# Editing a minibinder against gluconokinase

The target is gluconokinase from Candidatus Pseudothioglobus singularis PS1.

Target sequence: MLYLIMGVSGSGKSSVGVNLAKTRSIPFYDADDFHNYLNIEKMKQGQSLNDLDRMPWLNLLSSKIKEWNEKGDSVLACSALKQSYRKLLSIDNEITFIFLDGSYDLIFERLSKRKDHFFSKEMLSNQFLDLEKPKDCIKIPIDQSLKDICSMINKKITYLNNYL

Starting binder: QLTEDEQIQALYDQAFGRLDQAEQALKDGRTARARRLLDGVEAYIELIQANAKGGEKMRALHKRLVDRLEELRRQ

This is the structural model for those sequences.
């Protein structure tokens, strides 16, 4: 089973994903590591990726998820903001989506406190405009500690594995 | 570097490849996998339509893709 941690930038996808992977003794992957060179250069220049830029990336991720699922469970951090992106990733794969749900104000405040980032209100607003909240997912409120977030995720995964 | 038209053509090629896989899955009796592949092709169509302006060639590819998708869904 792939456990996909999704949400906007600043929602804690990587921190939550690394912790969950450690707790369950399974591999962690970051979707941003799979961008081609052209996408990396666009992002370094502060440019947003469009849907056409993302398609090779989504197709590669879908193939990687298939390979990982053949080996066992794993965790992937991926924004996956649009339903069409999630459908593409799920073509050959069973995926449990875990949505880190936070308000604009909460995430803006977290991002504004970070020293090692380039961030703007416009960039965050665009991500919230792109976000199509999933209906069929594990939804996790992020107005709580990382420890409590990870405990809640682990409990919900264990419940699904035992009950369903 | 790929032009926008070349990027869109690559999306159609990938979508047709997924339809080939769906057809094979149906022949193998893997109905659940075939359904997921067909749903994925529908996602390709949505992204292509959101990002592409139609020309004669692109309209023909789109029609062929949709017609084949609908045919496989009837199986």
């Amino acid at each position: 089973m792939l456990y996909l941690i999704m949400g906007v930038s600043g929602s804690g996808k990587s921190s939550v994903g690394v912790n969950l992977a450690k707790t369950r003794s399974i591999p962690f992957y970051d979707a941003d590591d799979f961008h081609n060179y052209l996408n990396i250069e666009k992002m370094k220049q502060g440019q947003s990726l469009n849907d056409l830029d993302r398609m090779p990336w989504l197709n590669l991720l879908s193939s990687k998820i298939k390979e990982w699922n053949e080996k066992g469970d794993s965790v992937l951090a991926c924004s996956a903001l649009k339903q069409s992106y999630r459908k593409l990733l799920s073509i050959d794969n069973e995926i449990t989506f875990i949505f880190l749900d936070g308000s604009y104000d909460l995430i803006f405040e977290r991002l504004s406190k970070r020293k090692d980032h380039f961030f703007s209100k416009e960039m965050l607003s665009n991500q919230f405009l792109d976000l199509e909240k999933p209906k069929d997912c594990i939804k996790i409120p992020i107005d709580q500690s990382l420890k409590d977030i990870c405990s809640m995720i682990n409990k919900k995964i264990t419940y699904l594995n035992n009950y369903l | 570097q790929l032009t926008e038209d070349e990027q869109i053509q690559a999306l159609y090629d990938q979508a047709f490849g997924r339809l080939d896989q769906a057809e094979q899955a149906l022949k193998d009796g893997r109905t659940a996998r075939a359904r997921r592949l067909l749903d994925g092709v529908e996602a390709y169509i949505e992204l292509i339509q959101a990002n592409a302006k139609g020309g004669e060639k692109m309209r023909a590819l789109h029609k062929r893709l949709v017609d084949r998708l609908e045919e496989l869904r009837r199986q």

The starting design is a helical minibinder of 75 residues with no reliably predicted placement on the target. Every structure and outcome here comes from computation, with nothing measured. Each variant is built on and compared with the best design so far, called the template. Edited residues always belong to the binder.

1. L47→Q and N51→Y, both in helix 2, are disfavored by the calculation. One makes a hydrophobic side chain polar and the other adds an aromatic ring. Neither template nor variant docks convincingly, so contacts cannot explain the result.

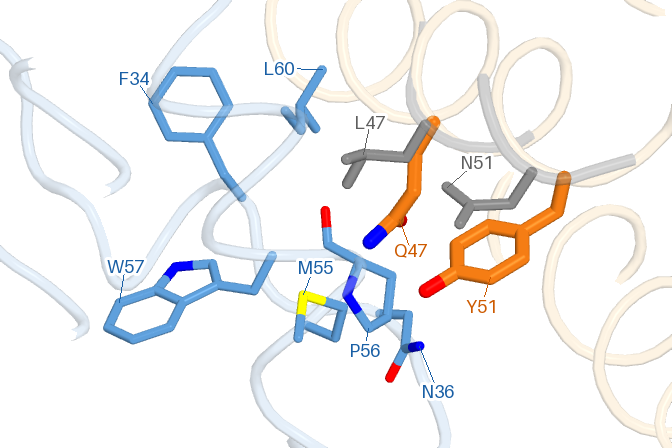
L47→Q and N51→Y near target F34, N36, M55, P56, W57 and L60, with the old binder laid onto the new pose (old side chains gray, new orange, target residues blue). The close-ups each come from a single predicted structure, whose polar contacts are dashed; the text follows the consensus of the predictions, so the two can differ.

2. With G40→Y and L47→R, the modelled interaction gets weaker. Helix 2 gains a large ring where it had no side chain, and a positive charge in place of leucine. Its placement remains uncertain.

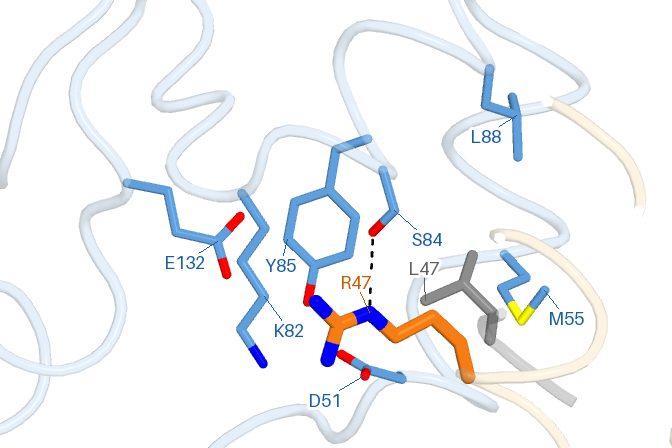
L47→R with target D51, M55, K82, S84, Y85, L88 and E132.

3. A43→L and E46→D are predicted to be damaging. The first adds hydrophobic bulk to helix 2, while the second shortens an acid to one less suited to helices. No dependable interface emerges.

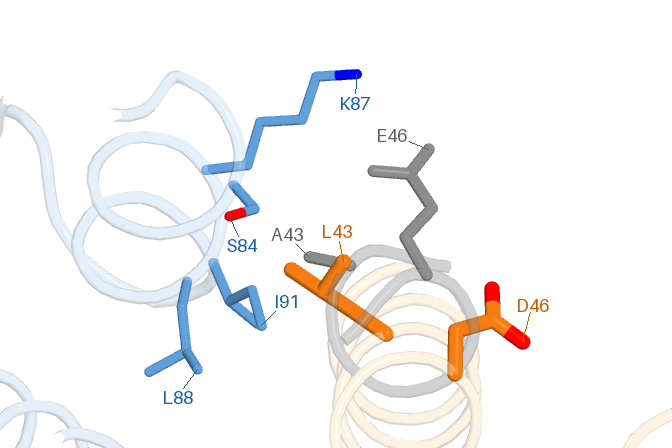
A43→L and E46→D with target S84, K87, L88 and I91.

4. The calculation disfavors R36→E with L37→V. These reverse a charge and shrink its hydrophobic neighbor in helix 2. Valine is a poorer helix former than leucine, but without a settled pose the cause is unknown.

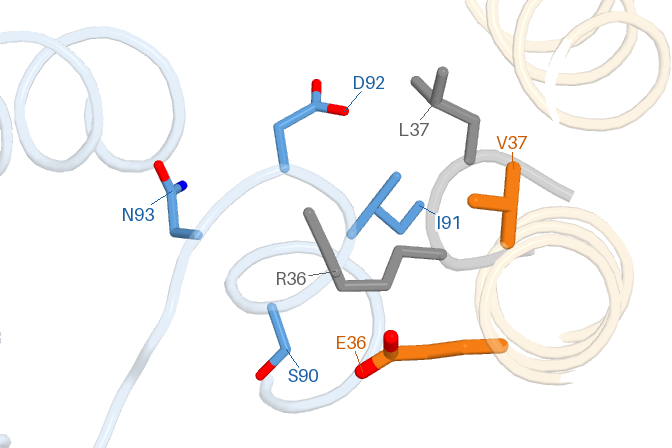
R36→E and L37→V with target S90, I91, D92 and N93.

5. Q21→L in helix 1 and L37→M in helix 2 weaken the modelled interaction. An amide becomes hydrophobic and a branched side chain becomes more flexible, with the binder's position still unresolved.

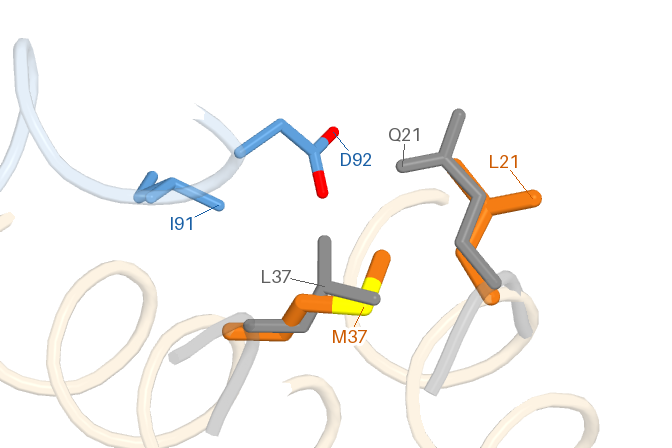
Q21→L and L37→M with target I91 and D92.

6. Pairing Q7→W in helix 1 with N51→R in helix 2 is predicted to be damaging. A large ring and a long cation replace two neutral amides, and neither finds a reliable partner.

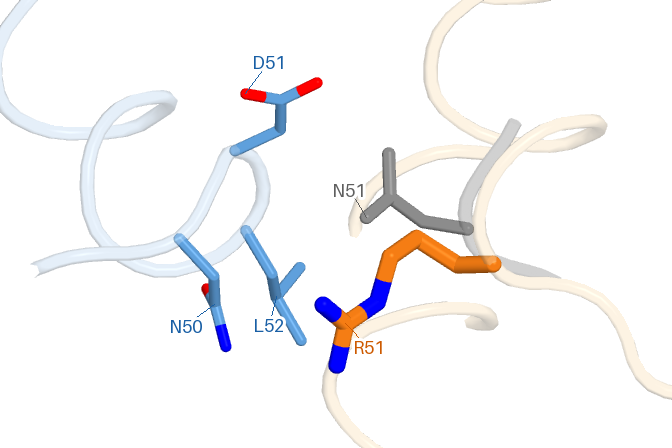
N51→R with target N50, D51 and L52.

7. E4→A and A43→K are disfavored by the calculation. Removing an acid from helix 1 and adding a base to helix 2 makes the binder more positive without giving it a defined site.

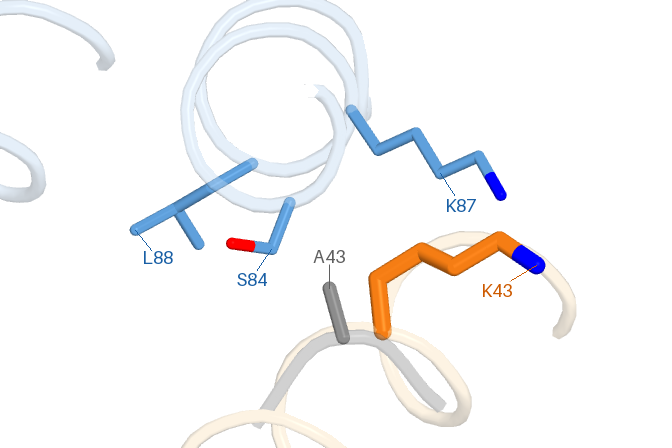
A43→K with target S84, K87 and L88.

8. For Q14→S in helix 1 and R33→N in helix 2, the modelled interaction gets weaker. Both shorten polar side chains, and the second removes a charge. The docking is too uncertain to interpret.

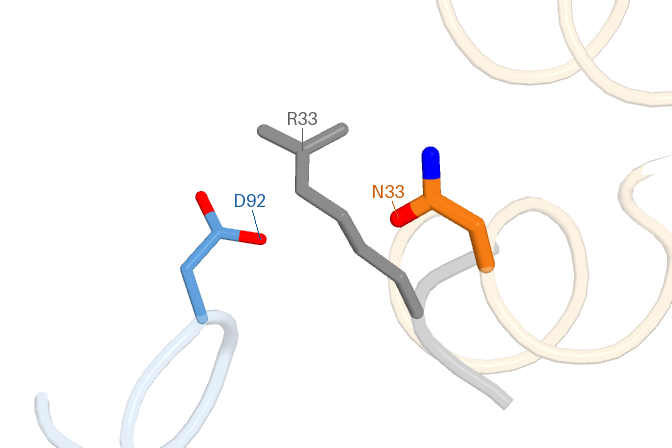
R33→N with target D92.

9. R30→Q and Y44→F together are predicted to be damaging. The loop before helix 2 loses a charge, and the helix loses a hydroxyl. With no trustworthy pose, the starting design remains the template.

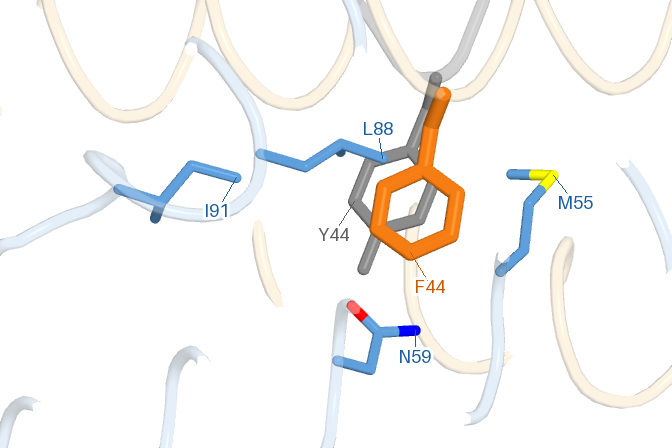
Y44→F with target M55, N59, L88 and I91.

10. The calculation disfavors L11→M with A43→Y. Helix 1 keeps a hydrophobic side chain while helix 2 swaps a methyl group for a ring. Again there are no firm contacts to compare.

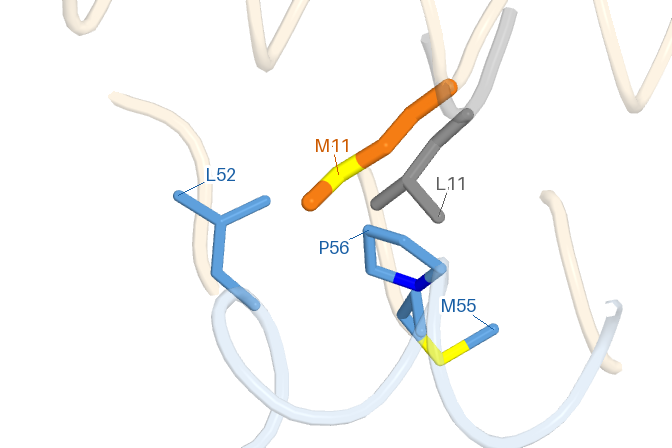
L11→M near target L52, M55 and P56, with the old binder laid onto the new pose.

11. With R30→Q and L47→I, the modelled interaction gets much stronger. The binder now takes a defined position, with I47 against target M55, a natural hydrophobic pairing. Q30, in the loop, has no lasting contact with the target, so any contribution is probably indirect. Neither edit is tested alone, and both enter the new template.

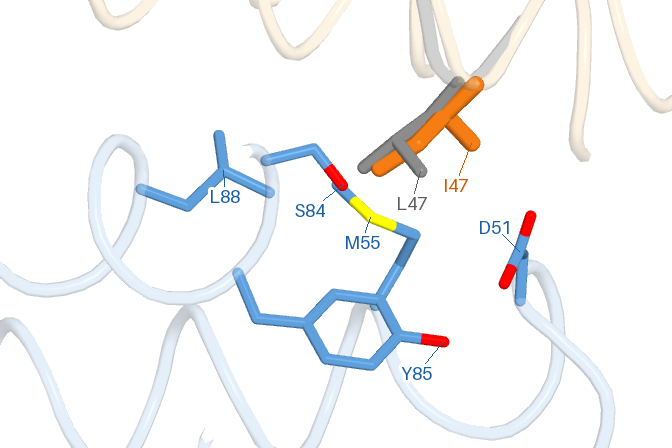
L47→I with target D51, M55, S84, Y85 and L88.

12. G17→R and I47→L are predicted to be severely damaging. Position 17 in helix 1 stays clear of the target. Where I47 met only target M55, L47 also reaches D51, S84, Y85 and L88, and binder N51 settles against target D51. However, binder E42 loses its salt bridge to target K87, and binder R33 approaches the like-charged target K66. These electrostatic costs may outweigh the wider packing. The template is unchanged.

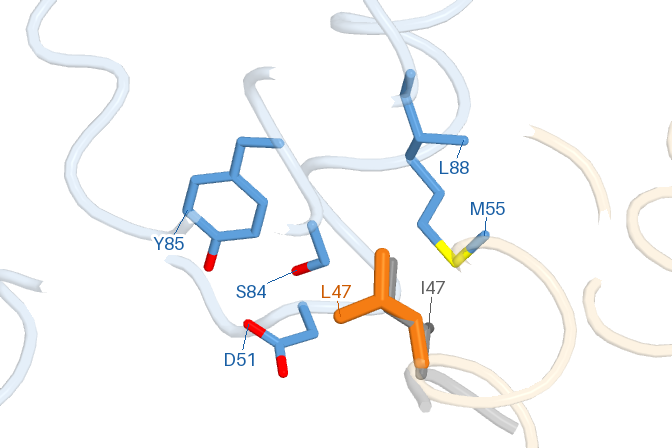
I47→L with target D51, M55, S84, Y85 and L88.

13. L37→F and Y44→F, in helix 2, are disfavored by the calculation. L37 only grazed target I91, whereas F37 rests on I91 and D92. F44 keeps tyrosine's packing against target M55 and L88 but cannot make its hydrogen bond to N59. Losing that bond, or setting a nonpolar ring beside an acid, could explain the decline. Both edits are dropped.

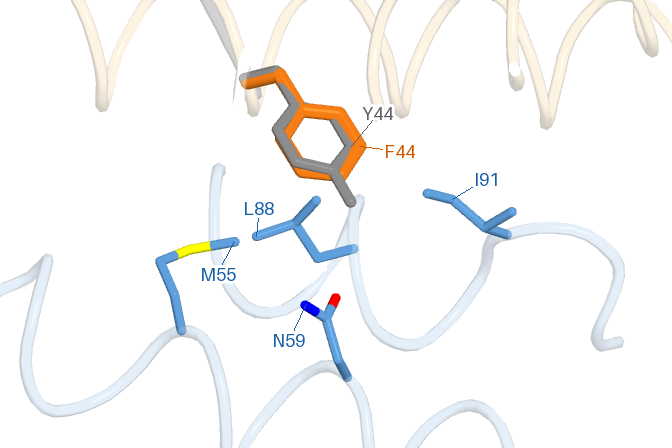
Y44→F with target M55, N59, L88 and I91.

14. L11→A with R36→Y makes the modelled interaction far weaker. In the template, L11 in helix 1 lies on target M55, while R36 merely brushes target S90, I91, N93 and E94. The variant has no reliable pose at all. Removing leucine's hydrophobic contact is a plausible cause, though the new tyrosine may share responsibility.

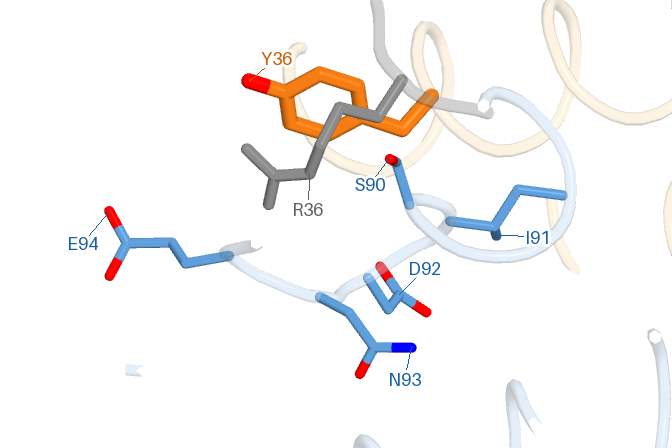
R36→Y with target S90, I91, D92, N93 and E94.

15. I47→L and M58→E are predicted to be advantageous. Residue 47 moves from target M55 to D51 and S84, while position 58 in helix 3 stays off the interface. Binder R18 gains a salt bridge to target D92 as binder R33 loses one. Binder Q14 also gives up its hydrogen bond to target N59, and binder Y44 leaves target M55. These exchanges do not clearly explain the gain. I47→L also appeared in variant 12, so its companion edit evidently matters. This variant becomes the template.

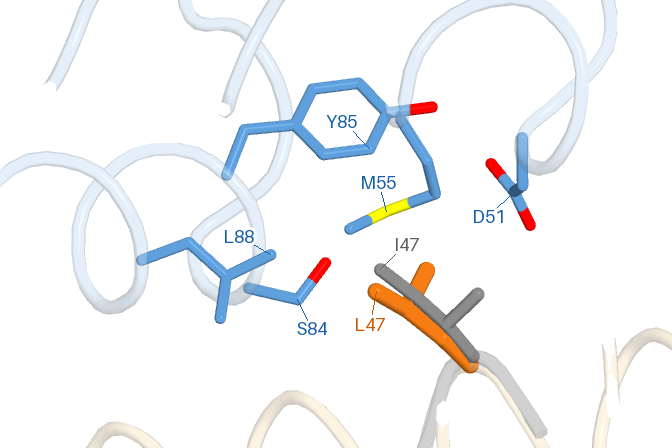
I47→L with target D51, M55, S84, Y85 and L88.

16. The calculation strongly disfavors R36→K with A43→H. K36 skims only target I91, where arginine also reached S90. H43 keeps alanine's contacts with target S84, K87 and L88 and adds a hydrogen bond to the S84 backbone. Elsewhere, binder R18 trades its salt bridge with target D92 for a hydrogen bond to N59, which binder Q14 now touches too. Binder Q7 and L37 leave target L52 and I91 respectively, and binder R33 nears the positive target K66. The larger histidine may be displacing the binder, so that its new bond comes at a high price.

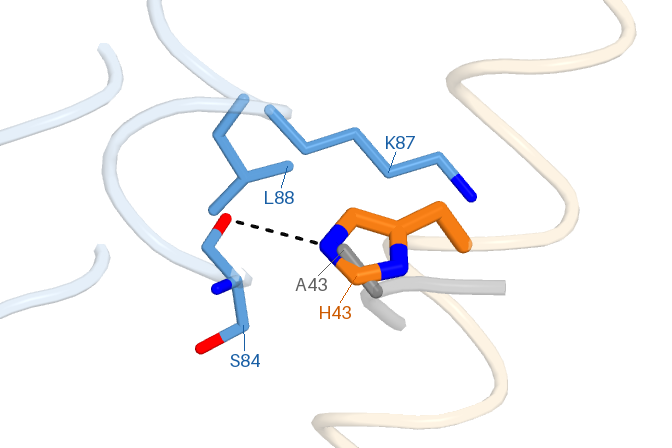
A43→H with target S84, K87 and L88.

17. R18→Q and E46→Q leave the modelled interaction much weaker. R18 in helix 1 lay along target I91 and paired with D92, but the shorter, neutral Q18 only grazes I91. E46 lightly touched target S84 and K87, and Q46 retains just the former. Binder R33 takes over the bridge to D92, binder R36 hydrogen-bonds to the I91 backbone, and binder L47 meets target M55. These contacts apparently cannot offset neutralizing two residues that faced opposite charges. The template stands.

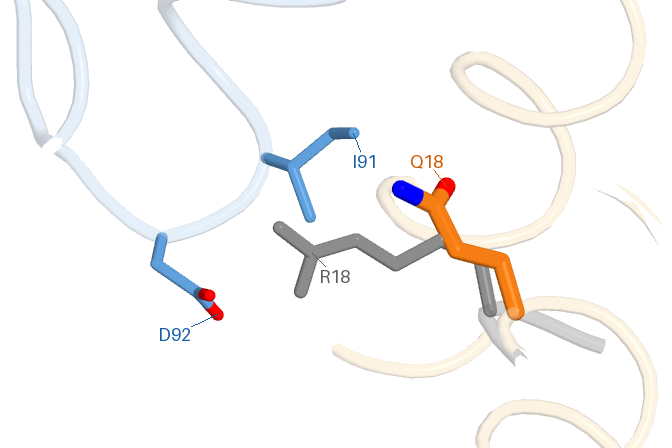
R18→Q with target I91 and D92.

The best design overall is variant 15, predicted to bind far better than the start and with a confidently modelled interface.

Final binder: QLTEDEQIQALYDQAFGRLDQAEQALKDGQTARARRLLDGVEAYIELIQANAKGGEKERALHKRLVDRLEELRRQ

It differs from the start only by R30→Q and M58→E, since position 47 has returned to leucine. Neither changed residue holds a steady contact with the target, so direct contacts do not account for the improvement.

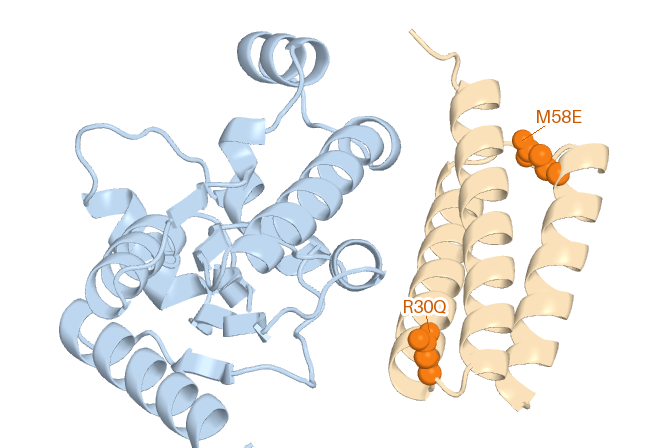
The whole final complex, with the target pale blue, the binder pale orange and side chains that differ from the start as orange spheres.

The predictions favor a binder whose first two helices cover the target's hydrophobic L52, M55, L88 and I91. Binder E4, Q7 and I8 rest on L52, with L11 on M55, Y44 on L88 and L37 on I91. A small A43 fits against target S84, K87 and L88. Position 47 suits an aliphatic side chain, leucine or isoleucine depending on the other edits.

Complementary polar groups complete the modelled interface: a long cation at binder 18 for target D92, an acid at 42 for target K87, and an amide at 51 hydrogen-bonding to target D51. Away from the interface, the calculation favors designs carrying Q30 and E58.

Because edits came in pairs, the cautions are inferences. The predictions argue against enlarging A43, trimming L11, removing the Y44 hydroxyl, neutralizing R18 and E46 together, or bringing binder R33 close to target K66.